The target is a 1-acyl-sn-glycerol-3-phosphate acyltransferase from Acidaminobacter, or possibly one domain of it. Enzymes of this family attach a fatty acyl chain during phospholipid synthesis.

Target sequence: MLKVLIKFIFNLLYRIIYRVELVGLEHWDPSQPKIVCPNHIDYKDPLVFGSFIPDYIRFMAKKELFSNRLFDWFFRGCGGFPVDRTSNDIGAIKTALRFLKDGESVLIFAEGTRNPGLTPLPPKAGVGMIAHKAGVPIQPVTIDSTYKLFSKVRITIHPLVTLKYEGKPSVADYENAVLGILNEIYAHIELYKGRV

Its site is a largely hydrophobic helical surface, running from Leu2 to Ile17 and taking in Leu70, Phe71, Trp73 and Phe74. Beside it lie more polar residues, including Tyr18, Arg19, Tyr43 and Lys44, and a loop bearing Lys148, Leu149 and Phe150. The binder is an 87-residue minibinder that meets this site mainly with its second and third helices.

Starting binder: SIQEEFNRLMEEFERLAERLFERLREAAEDEDEDEEDDEERVIIFVVGIVLAMLLEDAEDQDPDYEYTPEDLERLRALIRIVEAVLQ

Co-folded model of the target and the binder:
């Protein structure tokens, strides 16, 4: 009930604040657990994305957001879970794997941090490693907006990517897969060009 | 002008947002365990967060952006929503 109310209010308000366009929803299968893998341009990205997808998605958030009792309650209610970005947070990785193996989808930003630029940051193996270990596909997503007041927000959902390897993949194998995903994501950025 | 009307609406919106933030602070300080108000707390909290984000977006707006009549209607709709929540 609380999750549905939160999602409804965000959706209502964001529809007024922005001009949201959702492209490629036919690629979204709510019965398929997956890593949702978007680019990251603004802290609002998981809230905006999550409010417009007809599904519940877990996401990593800075652990500092969970230090305030109200914010802890709120972000956990939205599906967030804490991660310590200043260290190798094995606990956050294990939590993501547990959600995926329990049949839930998890949002993990392909670049690990916000990238205000027009070209992808160097790929990180983490998304590929988690997807392969959990046995789930990756859903690339392009989030394209300036996030100025009343601006357009275009969310493009790309076809699922399934990682298959004959043997034990290397870190480079994972990085190459993520690079391909990032290249597709960034090829669909048009609106954000107006900000840079 | 449209810009003058936007400024007037934004001033009204900011006053309403401050009233909502006050209610949010009061709700946060209430240690009453009465669950009948949980939906109201959620609504106030979520609306308050989104309004704070909106105000930040407004400050970050391009200085040469020309607001449209549709933009004014969106701001009026937000004002009506905040008024309804404050009741």
């Amino acid at each position: 009930m609380l999750k549905v109310l939160i999602k409804f209010i965000f959706n209502l308000l964001y529809r007024i604040i922005y001009r949201v366009e959702l492209v490629g929803l036919e690629h979204w299968d709510p019965s398929q657990p997956k890593i949702v893998c978007p680019n990251h341009i603004d802290y609002k990205d998981p809230l905006v994305f999550g409010s417009f997808i007809p599904d519940y998605i877990r996401f990593m958030a800075k652990k500092e957001l969970f230090s305030n009792r109200l914010f802890d309650w709120f972000f956990r209610g939205c599906g967030g879970f804490p991660v310590d970005r200043t260290s190798n947070d094995i606990g956050a990785i294990k939590t993501a794997l547990r959600f995926l193996k329990d049949g839930e989808s998890v949002l993990i930003f392909a670049e690990g941090t916000r990238n205000p630029g027009l070209t992808p940051l160097p790929p990180k193996a983490g998304v590929g490693m988690i997807a392969h270990k959990a046995g789930v596909p990756i859903q690339p997503v392009t989030i394209d907006s300036t996030y100025k007041l009343f601006s357009k927000v275009r969310i493009t959902i790309h076809p699922l990517v399934t990682l298959k390897y004959e043997g034990k993949p290397s870190v480079a194998d994972y990085e190459n897969a993520v690079l391909g995903i990032l290249n597709e994501i960034y090829a669909h950025i048009e609106l954000y060009k107006g900000r840079v | 002008s449209i810009q003058e009307e936007f400024n007037r609406l934004m001033e009204e919106f900011e006053r309403l947002a401050e009233r909502l933030f006050e209610r949010l602070r009061e709700a946060a300080e209430d240690e009453d365990e009465d669950e009948e108000d949980d939906e109201e707390r959620v609504i106030i909290f979520v609306v308050g967060i989104v309004l704070a984000m909106l105000l930040e977006d407004a400050e970050d707006q391009d200085p040469d952006y020309e607001y449209t009549p549709e933009d004014l209607e969106r701001l009026r709709a937000l004002i009506r929503i905040v008024e309804a929540v404050l009741q």

Every structure and outcome here is computed, and none is a laboratory measurement. Each design edits the working design, the best binder so far, and is compared with it.

True or false: design 1, with valine 47 to aspartate and aspartate 62 to tryptophan, would outperform the working design in binding the target.

Prediction: False, it would underperform by a wide margin. Val47, in the second helix, rests against target Leu13, whereas aspartate only grazes Ile9 and Leu13. In a binder loop, Asp62 forms a salt bridge with target Lys148, while tryptophan finds no lasting partner. Binder Glu56 also loses its hydrogen bond to target Tyr43. Putting a charge on a greasy surface and breaking an ion pair could each be costly. Neither edit is kept.

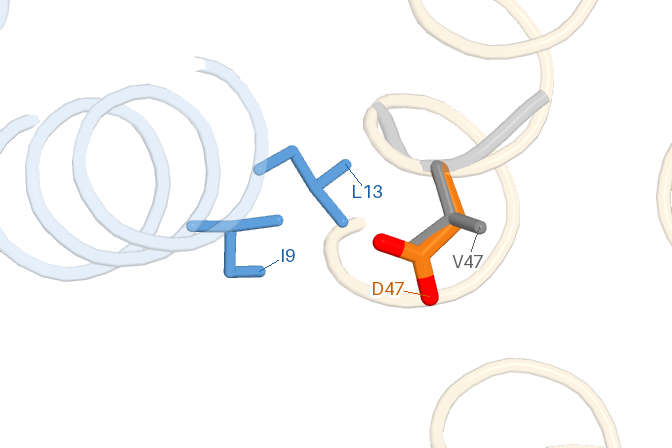
Valine 47 to aspartate near target Ile9 and Leu13, with the old side chain gray, the new one orange and target residues blue. Here and below, any dashes link polar atoms that lie close in one sampled model; the description keeps to bonds found in a majority of the models.

Is binding preserved, improved, or reduced in design 2, following glutamate 39 to tyrosine and leucine 78 to asparagine?

Prediction: Greatly reduced. Glu39, in the second helix, lies against target Leu5, and Leu78, in the third, covers target Ile16 and Ile17. The edited binder has no reliable modelled placement, so its new contacts are unknown. Polar asparagine seems a poor partner for isoleucines, though the tyrosine may contribute. Both edits are dropped.

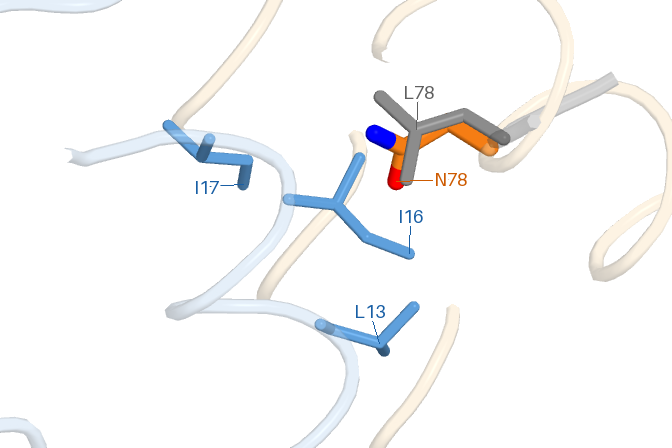
Leucine 78 to asparagine, with target Leu13, Ile16 and Ile17.

Does design 3, arginine 74 to methionine, tend to improve or spoil binding?

Prediction: It tends to spoil it. From the third helix, Arg74 hydrogen-bonds to the backbone of target Arg15, Ile16 and Tyr18 and leans on Ile16, Arg19 and Phe150. Methionine still touches Ile16 and Phe150, but its side chain cannot donate hydrogen bonds. Those bonds apparently outweigh any repulsion from the positive charge of target Arg19, so arginine stays.

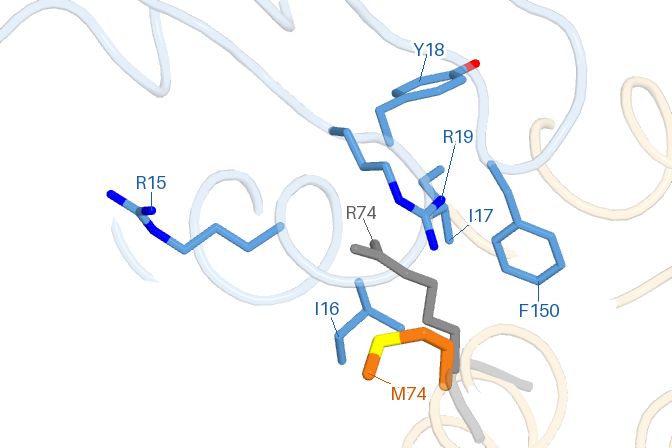
Arginine 74 to methionine, with target Arg15, Ile16, Tyr18, Arg19 and Phe150.

Give a verdict on design 4, leucine 54 to threonine with arginine 74 to glutamine: tighter, looser, or same binding?

Prediction: Looser. Leu54, in the second helix, sits against target Ile17 and Leu149, which threonine scarcely reaches. Gln74 keeps the backbone hydrogen bond to target Ile16 and contact with Ile16 and Phe150, but loses the bonds to Arg15 and Tyr18. A shorter, neutral amide seems only a partial substitute for arginine, although the threonine's share is unknown. The pair is discarded.

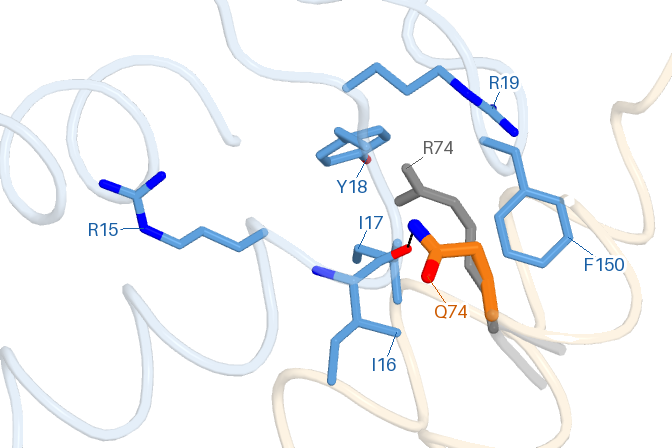
Arginine 74 to glutamine, with target Arg15, Ile16, Tyr18, Arg19 and Phe150.

True or false: design 5, with alanine 28 to methionine and arginine 74 to methionine, would outperform the working design.

Prediction: False, it would underperform. Ala28, in the first helix, just brushes target Leu70, and the longer methionine settles against it. Met74 again gives up the backbone hydrogen bonds, while binder Val42 and Val46 lose contact with target Ile6 and Phe74, respectively. The added packing does not rescue the arginine edit, and neither is retained.

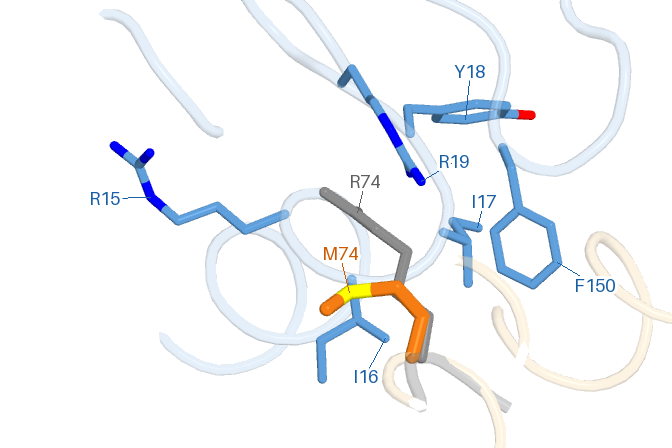
Arginine 74 to methionine, with target residues Arg15 through Arg19 and Phe150.

Is binding preserved, improved, or reduced in design 6, following aspartate 30 to serine and leucine 54 to alanine?

Prediction: Improved. Binder position 30 lies in a loop and makes no persistent target contact with either side chain. Ala54 keeps target Ile17 but releases Leu149, which binder Ala58 now touches, and binder Asp57 gains packing against target Tyr18. A very small side chain may let the helix seat more comfortably, though the serine's effect cannot be separated out. Both edits enter the working design.

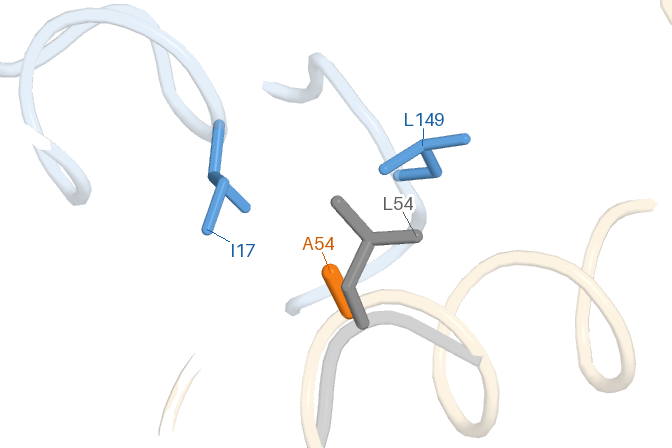
Leucine 54 to alanine, with target Ile17 and Leu149.

Does design 7, methionine 53 to isoleucine with aspartate 71 to tyrosine, tend to improve or spoil binding?

Prediction: It tends to spoil it badly. Met53, in the second helix, reaches target Tyr43 and Lys44; isoleucine keeps Lys44 but trades Tyr43 for Tyr14. In the third helix, Asp71 and its replacement both touch target Phe150. Other contacts shift in both directions. The branched isoleucine may fit less well than flexible methionine, or tyrosine may be too bulky, but the contacts do not settle it. Both edits are set aside.

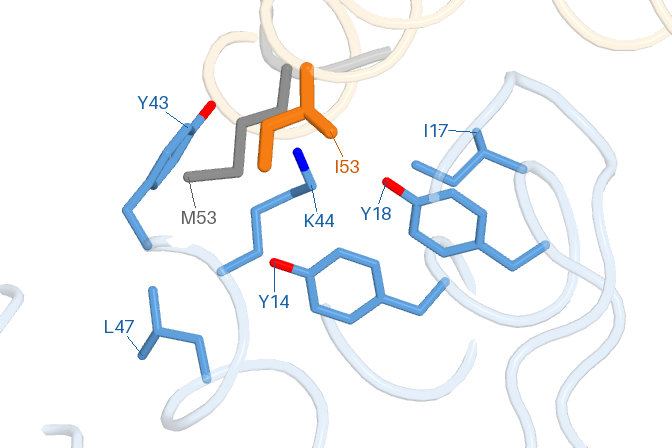
Methionine 53 to isoleucine, with target Tyr14, Tyr43 and Lys44.

Give a verdict on design 8, aspartate 57 to threonine with leucine 78 to alanine: tighter, looser, or same binding?

Prediction: Looser. Asp57, in the second helix, hydrogen-bonds to target Tyr18 and pairs with the charge of Lys44. Threonine preserves the hydrogen bond but cannot form the salt bridge. Ala78 hardly reaches target Ile16 and loses the Ile17 contact that leucine makes. The missing charge, the missing hydrophobic cover, or both could be responsible. The working design stands.

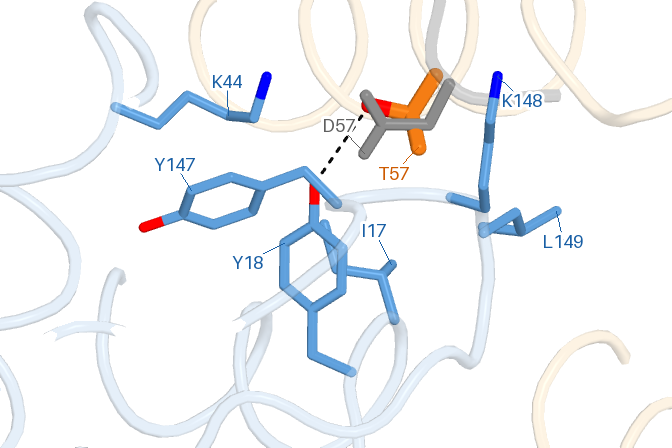
Aspartate 57 to threonine, with target Tyr18, Lys44, Lys148 and Leu149.

True or false: design 9, with phenylalanine 45 to isoleucine and alanine 77 to isoleucine, would outperform the working design.

Prediction: False, the two would roughly tie. Phe45, in the second helix, nestles against target Leu70, Phe71 and Phe74, while isoleucine meets Leu70 and Trp73. In the third helix, Ile77 touches target Ile16 just as alanine does. Both positions remain hydrophobic, which may explain the tolerance. Neither edit is carried forward.

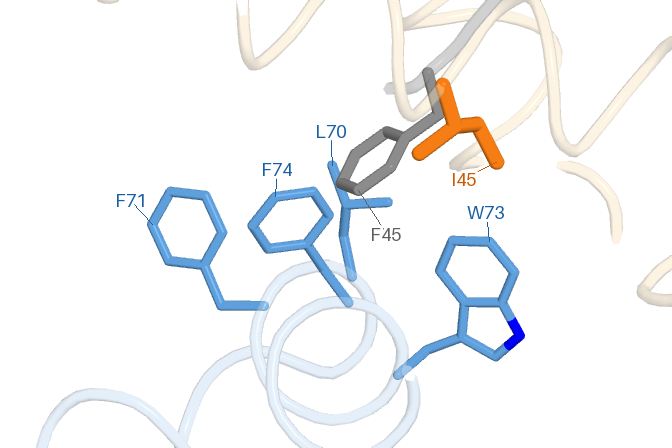
Phenylalanine 45 to isoleucine, with target Leu70, Phe71, Trp73 and Phe74.

Is binding preserved, improved, or reduced in design 10, following phenylalanine 45 to leucine?

Prediction: Essentially preserved. Leucine holds on to target Leu70 and Phe74 and exchanges Phe71 for Trp73. This patch appears to accept a sizeable hydrophobic side chain whether or not it is aromatic. Binder Asp60 loses its salt bridge to target Arg195, as it also does in design 9, with little apparent cost. Phe45 remains.

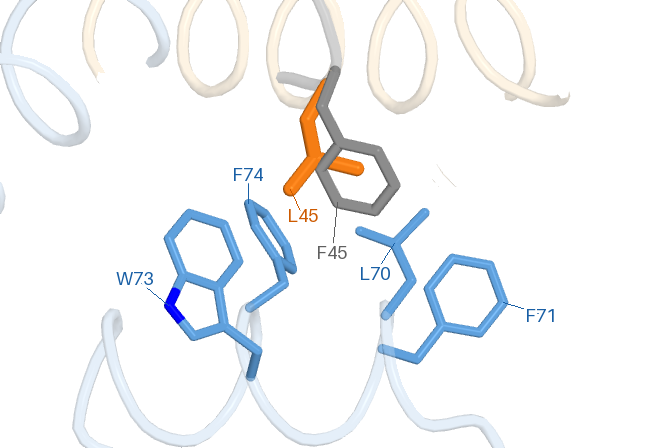
Phenylalanine 45 to leucine, with target Leu70, Phe71, Trp73 and Phe74.

Does design 11, leucine 75 to tyrosine, tend to improve or spoil binding?

Prediction: It tends to spoil it severely. Leu75, in the third helix, only skims target Phe150, while tyrosine presses against both Leu149 and Phe150. However, binder Phe6, Val50 and Ala58 lose their respective contacts with target Phe150, Tyr14 and Leu149. The ring probably crowds this loop and disturbs the surrounding fit, so new contact need not mean a better interface. The edit is rejected.

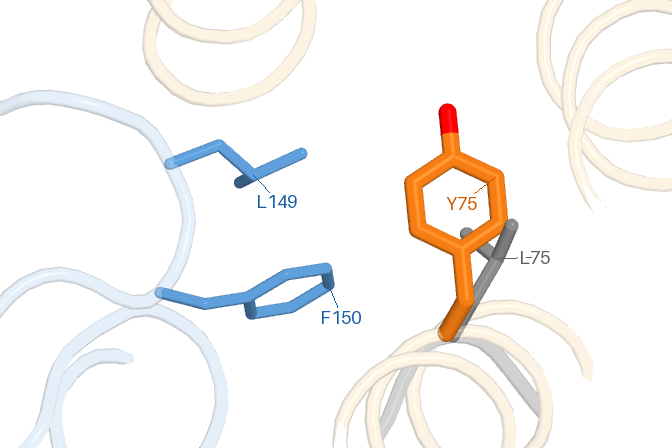
Leucine 75 to tyrosine, with target Leu149 and Phe150.

Give a verdict on design 12, glutamate 39 to valine: tighter, looser, or same binding?

Prediction: About the same. Glutamate rests on target Leu5, whereas the shorter valine only glances off Leu2 and Leu5. Neither the charge nor that packing seems essential at this edge of the interface. The working design keeps Glu39.

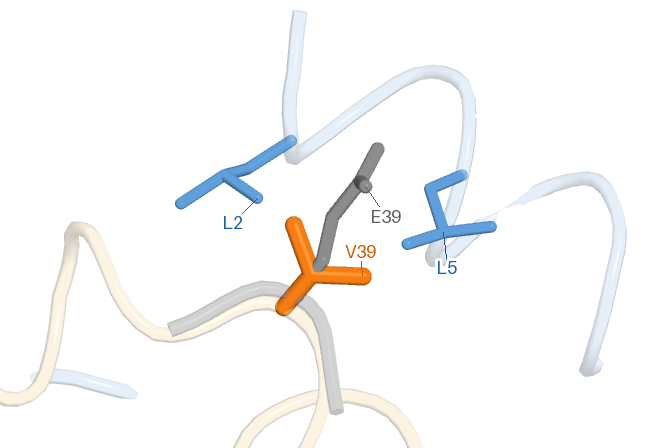
Glutamate 39 to valine, with target Leu2 and Leu5.

True or false: design 13, with leucine 78 to phenylalanine, would outperform the working design.

Prediction: True, it would outperform it. Phenylalanine retains leucine's contacts with target Ile16 and Ile17 and extends to Leu13. Binder Ile49 and Val50 gain contact with target Phe10 and Ile17, respectively, while Ala54 and Ala58 lose their packing and binder Phe6 shifts from target Phe150 to Leu149. The larger ring seems to fill this hydrophobic surface better, consistent with the poorer designs containing asparagine or alanine here. Phe78 joins the working design.

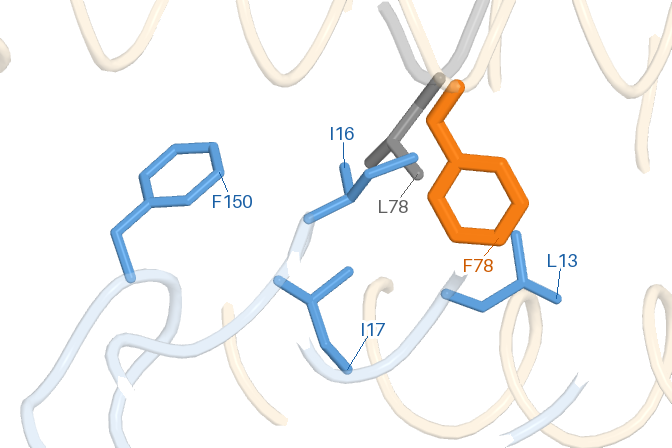
Leucine 78 to phenylalanine, with target Leu13, Ile16, Ile17 and Phe150.

Is binding preserved, improved, or reduced in design 14, following alanine 27 to tyrosine and leucine 75 to tyrosine?

Prediction: Sharply reduced. Binder position 27, in the first helix, has no stable target contact before or after. Tyr75 again lies against target Leu149 and Phe150, and binder Phe6 loses its hold on Leu149. The resemblance to design 11 suggests the same crowding. Both edits are left behind.

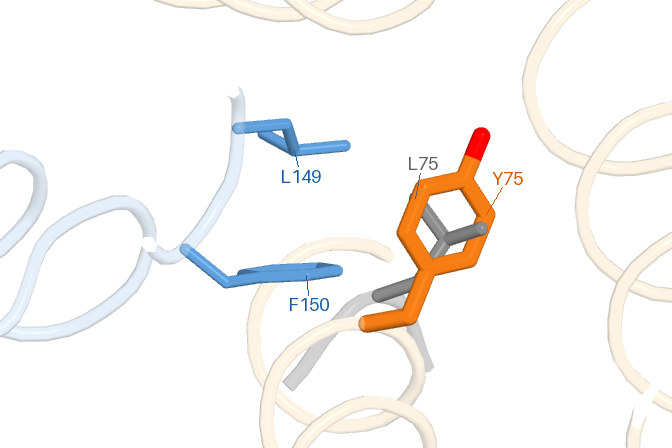
Leucine 75 to tyrosine, beside target Leu149 and Phe150.

Does design 15, alanine 27 to tyrosine alone, tend to improve or spoil binding?

Prediction: It seems to do neither. Like alanine, the tyrosine never steadily engages the target. Its neutrality here points to Tyr75 as the cause of the drop in design 14. Ala27 stays.

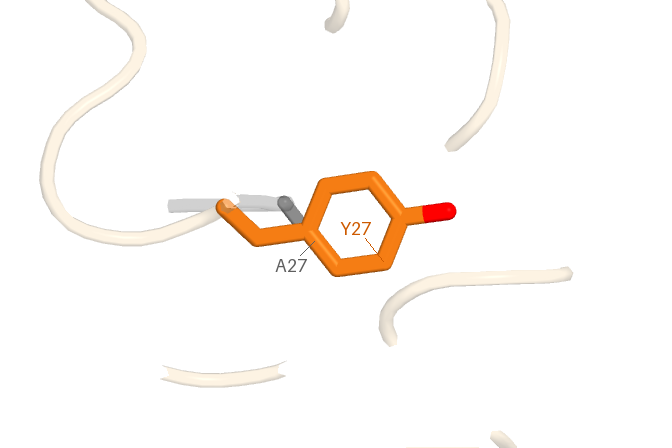
Alanine 27 to tyrosine, with no target residue near enough to be drawn.

Give a verdict on design 16, arginine 74 to leucine: tighter, looser, or same binding?

Prediction: Looser. Leucine packs against target Ile16 and Phe150 but forfeits arginine's hydrogen bonds to the backbone of Arg15, Ile16 and Tyr18. Binder Glu70 also loses its salt bridge with target Arg19. As with methionine, hydrophobic contact seems unable to replace this polar anchor, and Arg74 is retained.

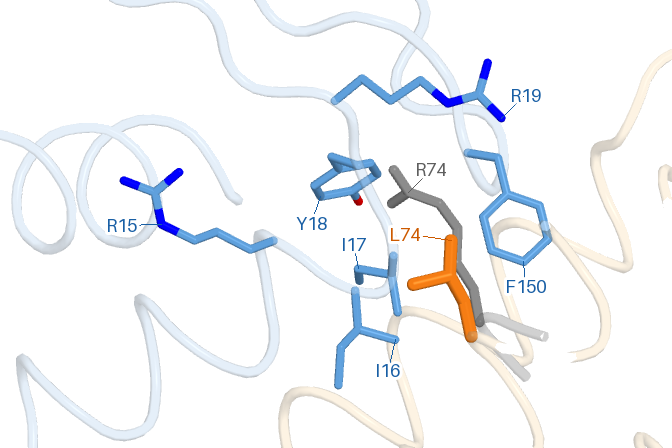
Arginine 74 to leucine, with target Arg15, Ile16, Tyr18, Arg19 and Phe150.

The best binder overall is design 13, which carries aspartate 30 to serine, leucine 54 to alanine and leucine 78 to phenylalanine. It is predicted to bind far better than the starting binder, and its interface is modelled with confidence.

Final binder: SIQEEFNRLMEEFERLAERLFERLREAAESEDEDEEDDEERVIIFVVGIVLAMALEDAEDQDPDYEYTPEDLERLRAFIRIVEAVLQ

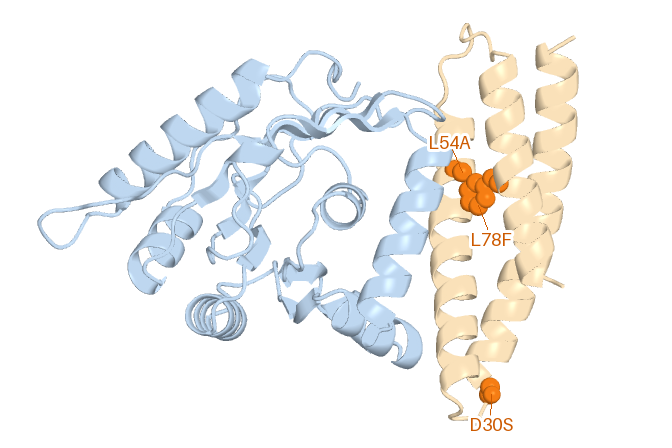
The whole final complex, with the target pale blue, the binder pale orange and the side chains that differ from the start as orange spheres.

For this target, the predictions favor a hydrophobic face on the binder's second helix, formed by Val42, Ile43, Phe45, Val46, Val47, Ile49, Val50 and Met53, with Phe78 and Ile81 extending it from the third. Position 78 does best with a large aromatic ring against target Leu13, Ile16 and Ile17, while position 45 also accepts leucine or isoleucine. Alanine at 54 is favored, though only tested alongside serine at 30.

Among polar contacts, the clearest predicted preference is for binder Arg74, bonded to the target's backbone. The best design also pairs binder Asp57 with target Tyr18 and Lys44, Glu56 with Tyr43, Asp62 with Lys148, and Glu70 and Asp71 with Arg19.

The predictions argue against replacing Arg74 or placing tyrosine at 75. On the less certain evidence of paired edits, they also discourage a charge at 47, a small or polar residue at 78, removing the acids at 57 and 62, and combining isoleucine at 53 with tyrosine at 71.